# Mutating a minibinder against a Shewanella ABM domain protein

The starting design is a 64-residue helical minibinder that rests its first and third helices against an ABM domain-containing protein from Shewanella. All structures here are predicted, and the binding outcomes are computed from them rather than measured.

Target: MKITVFAQIKAHSGQSDALFNILKQLVSDTHTEAGCVEYTLHRSLDNANHFWMYEVWQSQAALDAHMASHHFNAFVVASEALVEKVEIHKSYAC

Starting binder: NEEEEEIELETLEEFKRRVKGKSEEEMEEVIEEIIEELKEKLSEELVKKIKRILKHYLQLHHSV

Predicted structure:
Amino acid sequence: MKITVFAQIKAHSGQSDALFNILKQLVSDTHTEAGCVEYTLHRSLDNANHFWMYEVWQSQAALDAHMASHHFNAFVVASEALVEKVEIHKSYAC
Amino acid sequence: NEEEEEIELETLEEFKRRVKGKSEEEMEEVIEEIIEELKEKLSEELVKKIKRILKHYLQLHHSV
């Protein structure tokens, strides 16, 4: 069963361009994963510090592999000082 | 630096292994265990950063 993820990521004030660059790298790396159906970065029209990642994964196992990947770990380490708030919602299309 | 980044990545990998199948409360306990282990061999500044990294991973892993 495919898993849809809506992730909201809010940068600290003054850190949004740096976070944007790191998020673009994460998108590029994530597209190499066989289980990745969709991984699209969105930037809020109302607040340039706010981002959404729209994700679709082939299965729970594909999402688990993403969370276990080296490039996701690199993102976690690189983004720690840049991110103020995160909100993740998992769902399925019905 | 690269040496510190390697330690940060390695610690994150170890954390992920230890928290497999654990509740959120138990994962917070694992963070404190790892931090206590690291205090004996790493600078206070690096240990504090690693704690922030592990908490950041939890936020990204566990959603509302």

Binder helix 1 lies along target N73, V76 and V77. Helix 3 covers a largely hydrophobic patch that includes target M67, F72, V76 and V86, with acidic E80 at its edge. The binder's tail reaches the target strand carrying I88 and H89. Mutations always name binder positions.

## Mutant 1: K49I

Problem: K49, in binder helix 3, only grazes target E80. Does K49I improve predicted binding?

Solution: No, it falls sharply, and the starting design remains the current lead. The mutant cannot be placed reliably on the target. Losing a positive charge near target E80 may matter, but so faint a contact explains little.

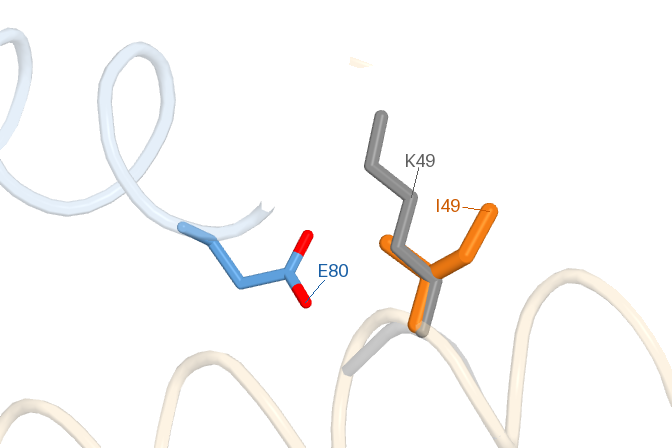
K49I near target E80, with the mutant laid onto the earlier design's pose (old side chain gray, new orange, target blue). Here and below, any dashes link polar atoms that lie close in one sampled model; only those that persist from model to model count as bonds in the text.

## Mutant 2: L60W

Problem: Binder L60, in helix 3, packs against target F72, F75 and V86. Is L60W expected to hold the target as well?

Solution: Yes, about equally well, so leucine stays. Tryptophan also reaches target I9 and I88, but binder H61 and S63 lose their packing on target M67 and I88. These changes may cancel.

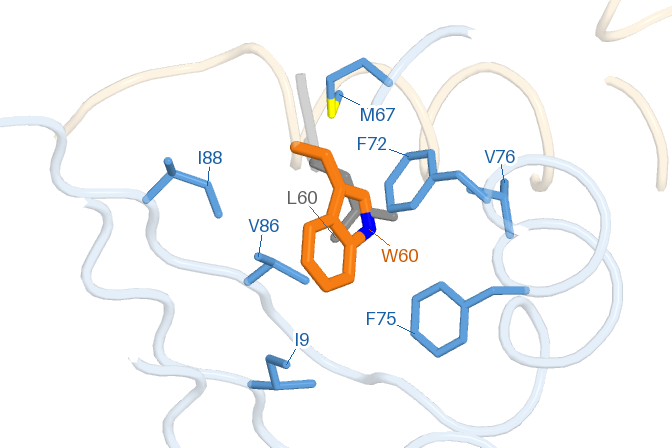
L60W among target I9, M67, F72, F75, V76, V86 and I88.

## Mutant 3: L12Y

Problem: Binder L12, in helix 1, rests on target N73 and V76. Is L12Y expected to keep, gain or lose binding?

Solution: A large loss is predicted. Tyrosine keeps both contacts and hydrogen-bonds to N73, but binder E8 and L9 leave target V77, and binder Y57 leaves target F72. The bulky ring probably disturbs how both helices sit.

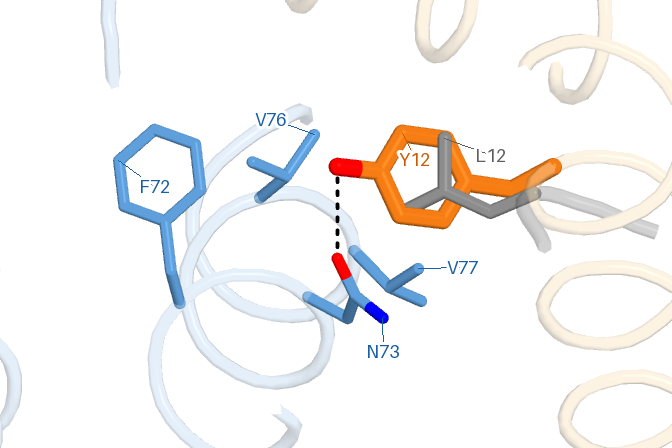
L12Y beside target F72, N73, V76 and V77.

## Mutant 4: H62N

Problem: H62, in the binder's tail, has no consistent target contact. What does H62N do to predicted affinity?

Solution: It raises it, and this mutant becomes the current lead. Asparagine only brushes target I88, but binder Y57 now packs against target M67, and binder S63 against target K90. The benefit is probably indirect, perhaps through the way helix 3 ends.

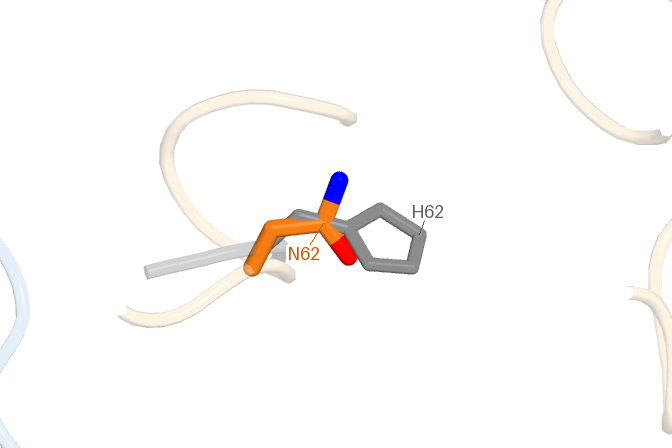
H62N, with no target residue near enough to draw.

## Mutant 5: I53W

Problem: Binder I53, in helix 3, sits against target V77 and E80. Where does I53W land relative to the current lead?

Solution: Far below it in predicted binding. No dependable bound arrangement emerges, so the cause is uncertain, though tryptophan may be too large for this spot.

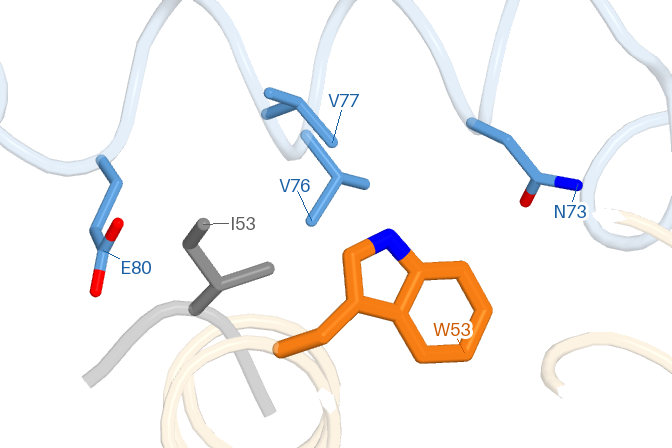
I53W with target N73, V76, V77 and E80.

## Mutant 6: R52F

Problem: Binder R52, in helix 3, packs against target E80 and forms a salt bridge with it. How does R52F look for binding?

Solution: Very poor: predicted binding drops steeply. Phenylalanine still touches E80 but cannot pair with its charge, which likely accounts for the drop. Binder V64 also loses target H89.

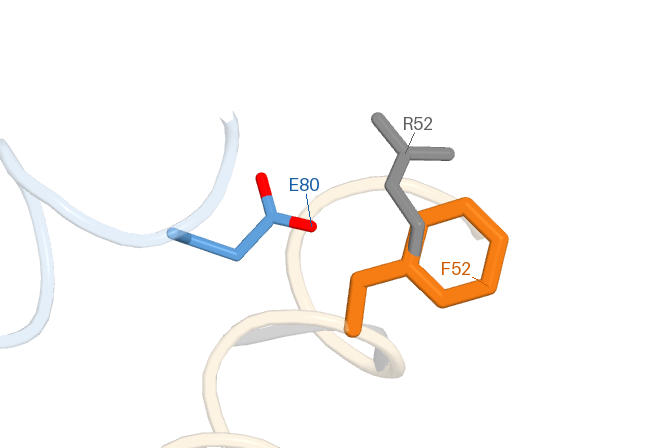
R52F beside target E80.

## Mutant 7: E8D

Problem: Binder E8, in helix 1, leans on target V77. Does E8D make the binder bind better?

Solution: No, it is predicted to bind much worse. Aspartate still meets V77, while binder L60, S63 and V64 lose target F75, K90 and E87, respectively. The local contact offers no explanation, but aspartate's lower helix propensity could contribute.

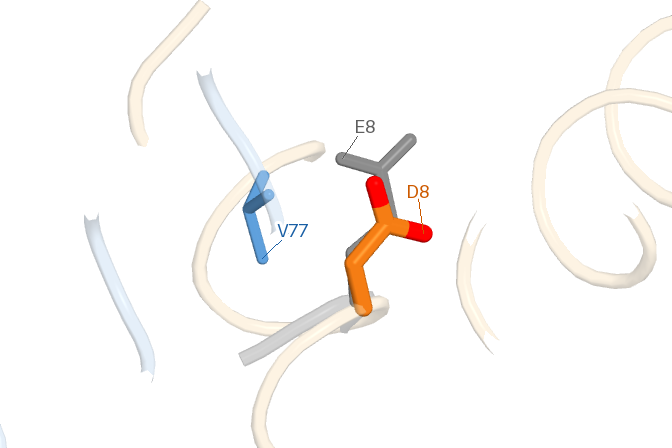
E8D beside target V77.

## Mutant 8: Q59E

Problem: Binder Q59, in helix 3, skims target V86 and I88. Does Q59E hold the target as well as before?

Solution: Yes, predicted binding is about level, and the current lead stands. Glutamate stays just as peripheral, which may be why its charge is tolerated, although binder S63 loses target K90.

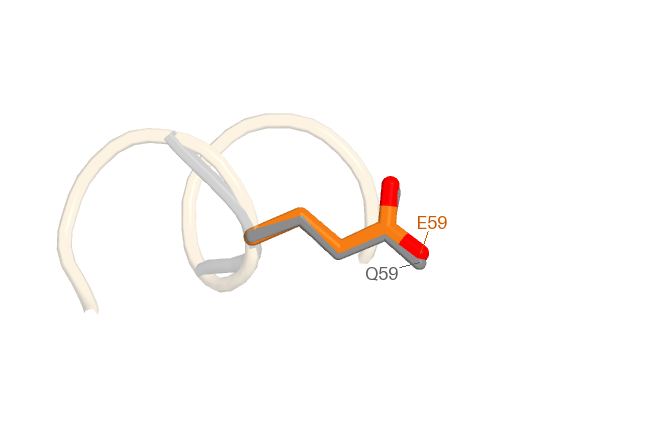
Q59E, with no target residue close enough to show.

## Mutant 9: E8Q+H56F+H61I

Problem: Binder E8 touches target V77. In helix 3, H56 packs against target V76, E80 and V83 and hydrogen-bonds to S79, while binder H61 touches target M67 and bonds through its backbone to K90. Should E8Q+H56F+H61I keep, gain or lose binding?

Solution: A gain is predicted, and all three mutations join the current lead. Q8 keeps target V77 and I61 keeps target M67. F56 gives up the bond to target S79 but reaches V86, and binder Y57 gains a hydrogen bond to the target's M67 backbone. More hydrophobic side chains plausibly suit this patch, though no single mutation can be credited.

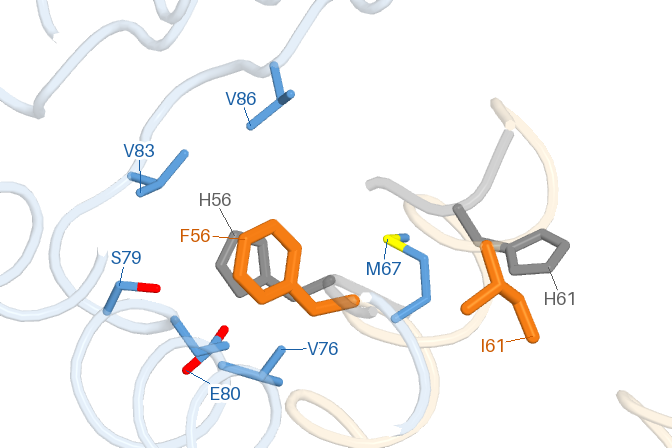
H56F and H61I with target M67, V76, S79, E80, V83 and V86.

## Mutant 10: Q59K

Problem: Binder Q59 now has only a glancing contact with target V86. What does Q59K do to affinity?

Solution: Nothing meaningful: predicted affinity holds steady, and glutamine stays. Lysine only skims target V86 and I88, amid mixed contact changes elsewhere. Tolerance of either charge suggests this position contributes little.

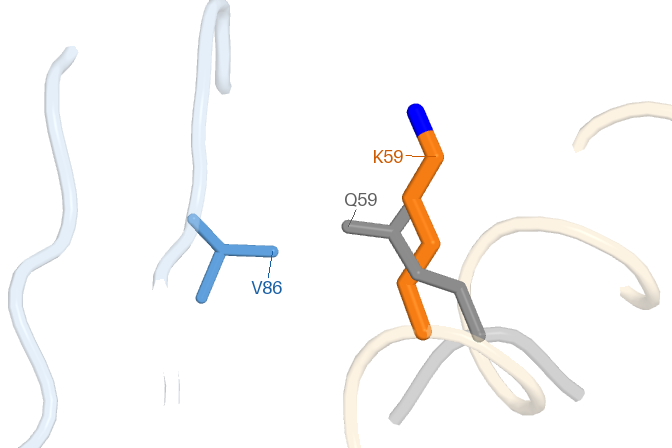
Q59K near target V86.

## Mutant 11: I53R+F56Y+V64L

Problem: Binder I53 touches target V77 and E80, and F56 covers target V76, E80, V83 and V86. The binder's terminal V64 packs against target L63 and M67. Where does I53R+F56Y+V64L land?

Solution: Far below the current lead in predicted binding. R53 forms a salt bridge with target E80, Y56 hydrogen-bonds to target S79, and L64 moves to the target strand. However, helix 1 loses its packing on target V76 and V77. That may outweigh the new polar bonds, though the responsible mutation is unknown.

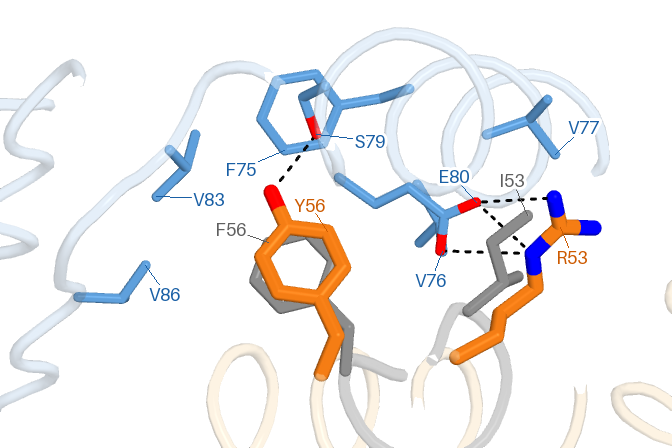
I53R and F56Y with target V76, V77, S79, E80 and their neighbors.

## Mutant 12: E13P+F56R+I61N

Problem: Binder E13, in helix 1, hydrogen-bonds to target N73, F56 covers the patch around target V76 and V83, and I61 touches target M67. How does E13P+F56R+I61N look?

Solution: Poor: modelled binding deteriorates greatly. P13 scarcely reaches target N73, R56 bonds to the target's V83 backbone but leaves V76 and E80, and N61 keeps target M67. Proline may distort helix 1, and the polar replacements may suit the patch badly, but these effects cannot be separated.

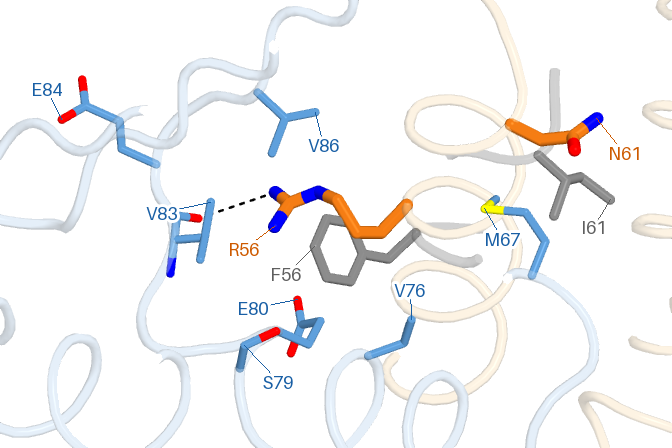
F56R and I61N with target M67, V76, E80, V83, V86 and nearby residues.

## Mutant 13: F56W+I61Y+S63Y

Problem: Binder F56 sits on the same patch, I61 on target M67, and tail residue S63 on target I88. Does F56W+I61Y+S63Y improve binding?

Solution: No, predicted binding stays about the same, and none is carried forward. W56 retains the packing and hydrogen-bonds to target S79, Y63 bonds to the target's V86 backbone, and Y61 largely leaves target M67. Gains and losses may balance.

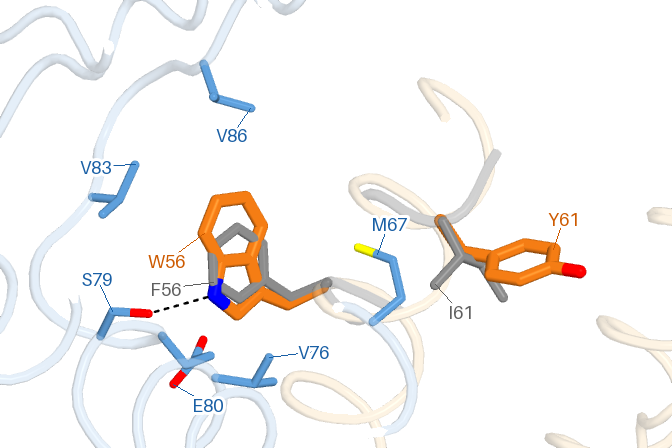
F56W and I61Y with target M67, V76, S79, E80, V83 and V86.

## Mutant 14: L12V

Problem: Binder L12 contacts target N73 and V76. Is L12V predicted to hold on as well?

Solution: Yes, about as well, leaving the current lead in place. Valine keeps N73 but loses V76, while binder L9 picks up target A74. Given the tyrosine result, this site appears to tolerate shrinking better than enlargement.

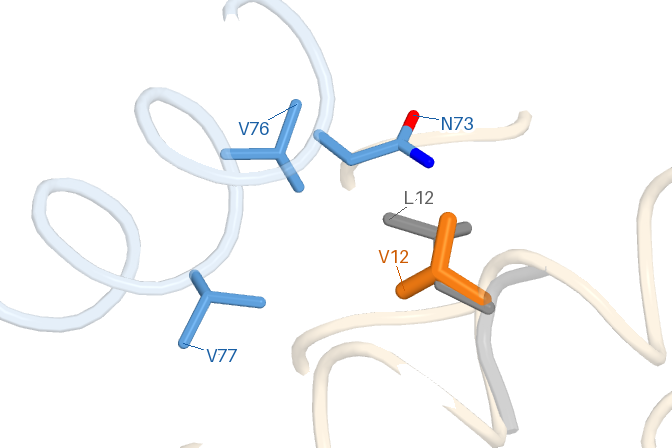
L12V beside target N73, V76 and V77.

## Mutant 15: L60G

Problem: Binder L60 now packs against target F72 and V86. Is L60G expected to keep, gain or lose binding?

Solution: It is expected to lose a great deal. Glycine hardly reaches target V86 and I88, and binder Y57 loses its bond to target M67. Removing the side chain probably leaves a hydrophobic gap and may loosen helix 3.

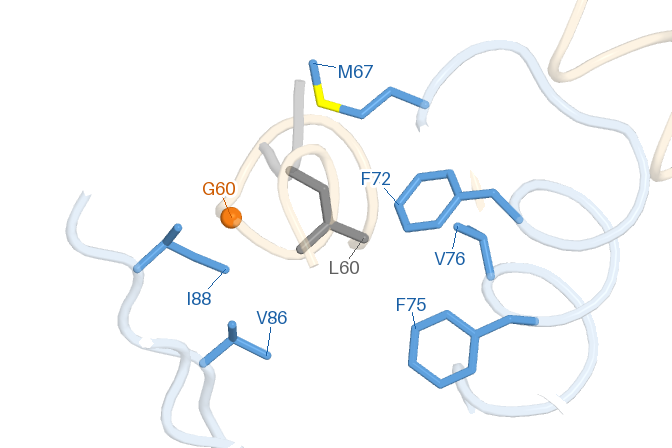
L60G among target M67, F72, F75, V76, V86 and I88.

## Mutant 16: L60A

Problem: Starting again from binder L60 on target F72 and V86, what does L60A do to predicted affinity?

Solution: It lowers it sharply. Alanine keeps F72 but misses V86, and the binder's tail shifts. Since alanine favors helices, missing hydrophobic bulk is the likelier explanation for both small replacements, consistent with tryptophan being tolerated.

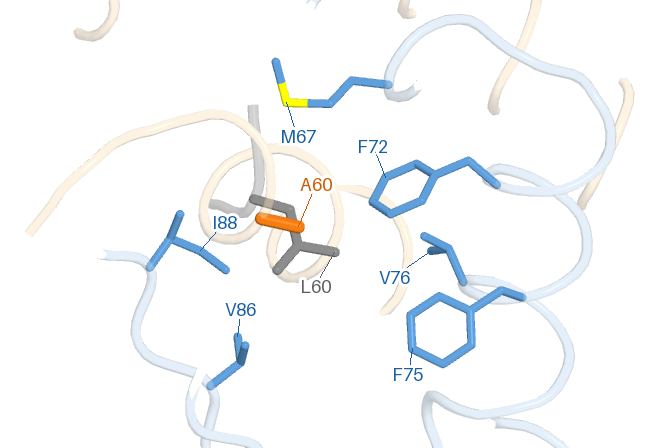
L60A among target M67, F72, F75, V76, V86 and I88.

## Mutant 17: K16Q

Problem: Binder K16, in helix 1, packs against target A68 and N73, hydrogen-bonding to N73 and the A68 backbone. Where does K16Q land relative to the current lead?

Solution: Above it in predicted binding, so it takes over. Glutamine bonds to target N73 and the M67 backbone. Binder V64 gains a backbone-to-backbone bond with target I88, while binder E13 loses its bond to target N73. A shorter, neutral amide may fit this polar site better than lysine.

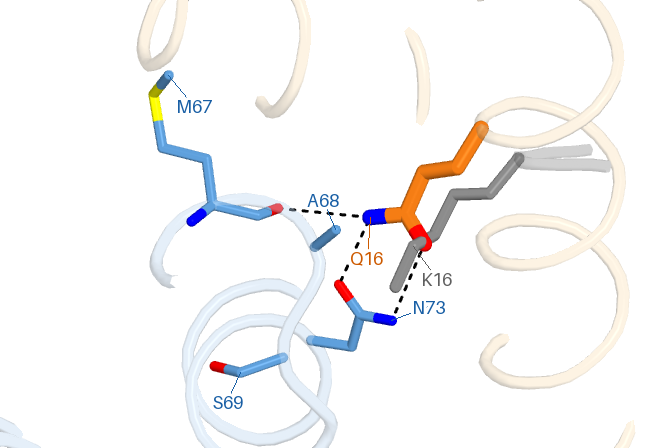
K16Q with target M67, A68, S69 and N73.

## Mutant 18: E13Q

Problem: Binder E13 now only brushes target H70 and N73. How does E13Q look for binding?

Solution: Unremarkable, with predicted binding essentially unchanged, so glutamate stays. Glutamine also just grazes N73, suggesting that the charge matters little here.

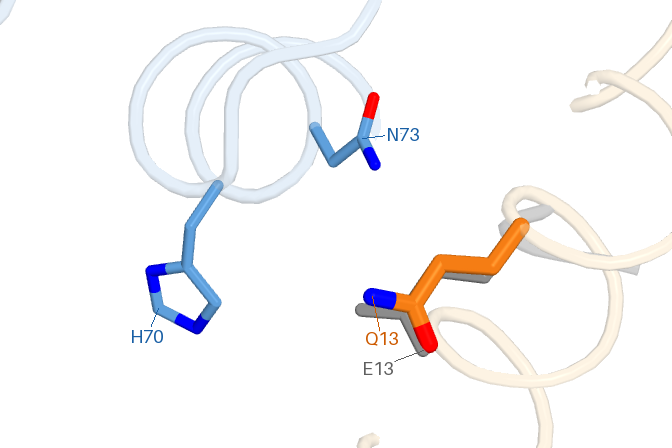
E13Q near target H70 and N73.

## Mutant 19: F56D

Problem: Binder F56 rests on target V76, E80 and V83. Does F56D make the binder bind better?

Solution: No, it is predicted to bind worse. Aspartate makes no lasting contact, and binder Y57 loses target V76. A short, charged side chain probably cannot cover the valines and may be repelled by target E80.

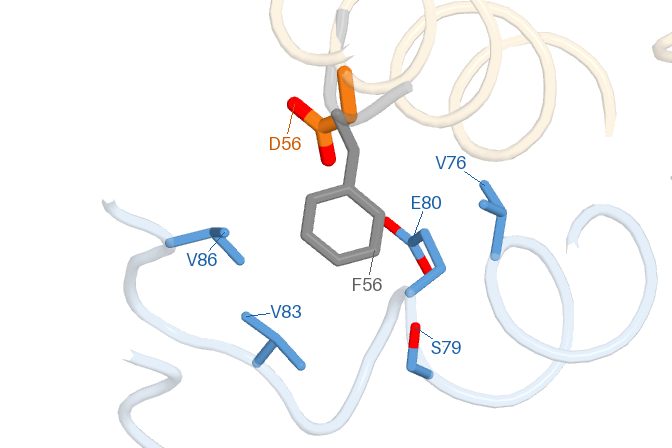
F56D with target V76, S79, E80, V83 and V86.

## What this target wants

The best design carries E8Q+K16Q+H56F+H61I+H62N. It is predicted to bind far better than the start, with a confidently modelled interface.

Final binder: NEEEEEIQLETLEEFQRRVKGKSEEEMEEVIEEIIEELKEKLSEELVKKIKRILKFYLQLINSV

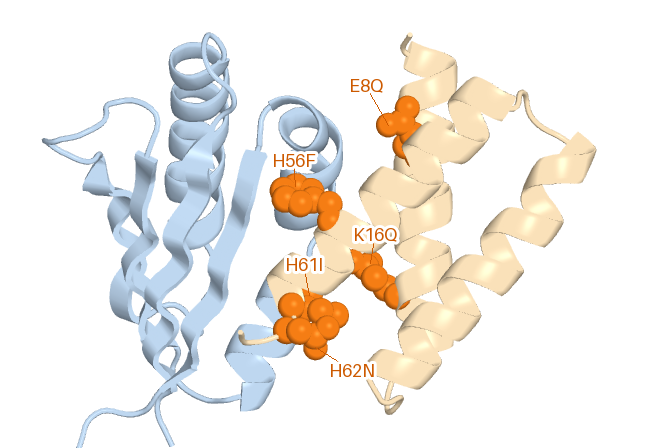
The final complex, with the target pale blue, the binder pale orange and the side chains changed from the start as orange spheres.

The predictions favor a hydrophobic face on binder helix 3: I53 against target V77, an aromatic residue at 56 over target V76 and V83, Y57 on target F72 and V76, a leucine or larger hydrophobe at 60 on target F72 and V86, and I61 on target M67. Beside this face, they favor R52 paired with target E80.

On binder helix 1, they favor modest aliphatic side chains at 12, alongside L9, and glutamine at 16 bridging target N73 and the M67 backbone. In the tail, asparagine is preferred to histidine at 62, and V64 lies along the target strand in the best design. Binder position 59 accepts either charge.

The predictions argue against bulky aromatics at binder positions 12 and 53, tiny residues at 60, aspartate at 8 or 56, and hydrophobic replacements for K49 or R52.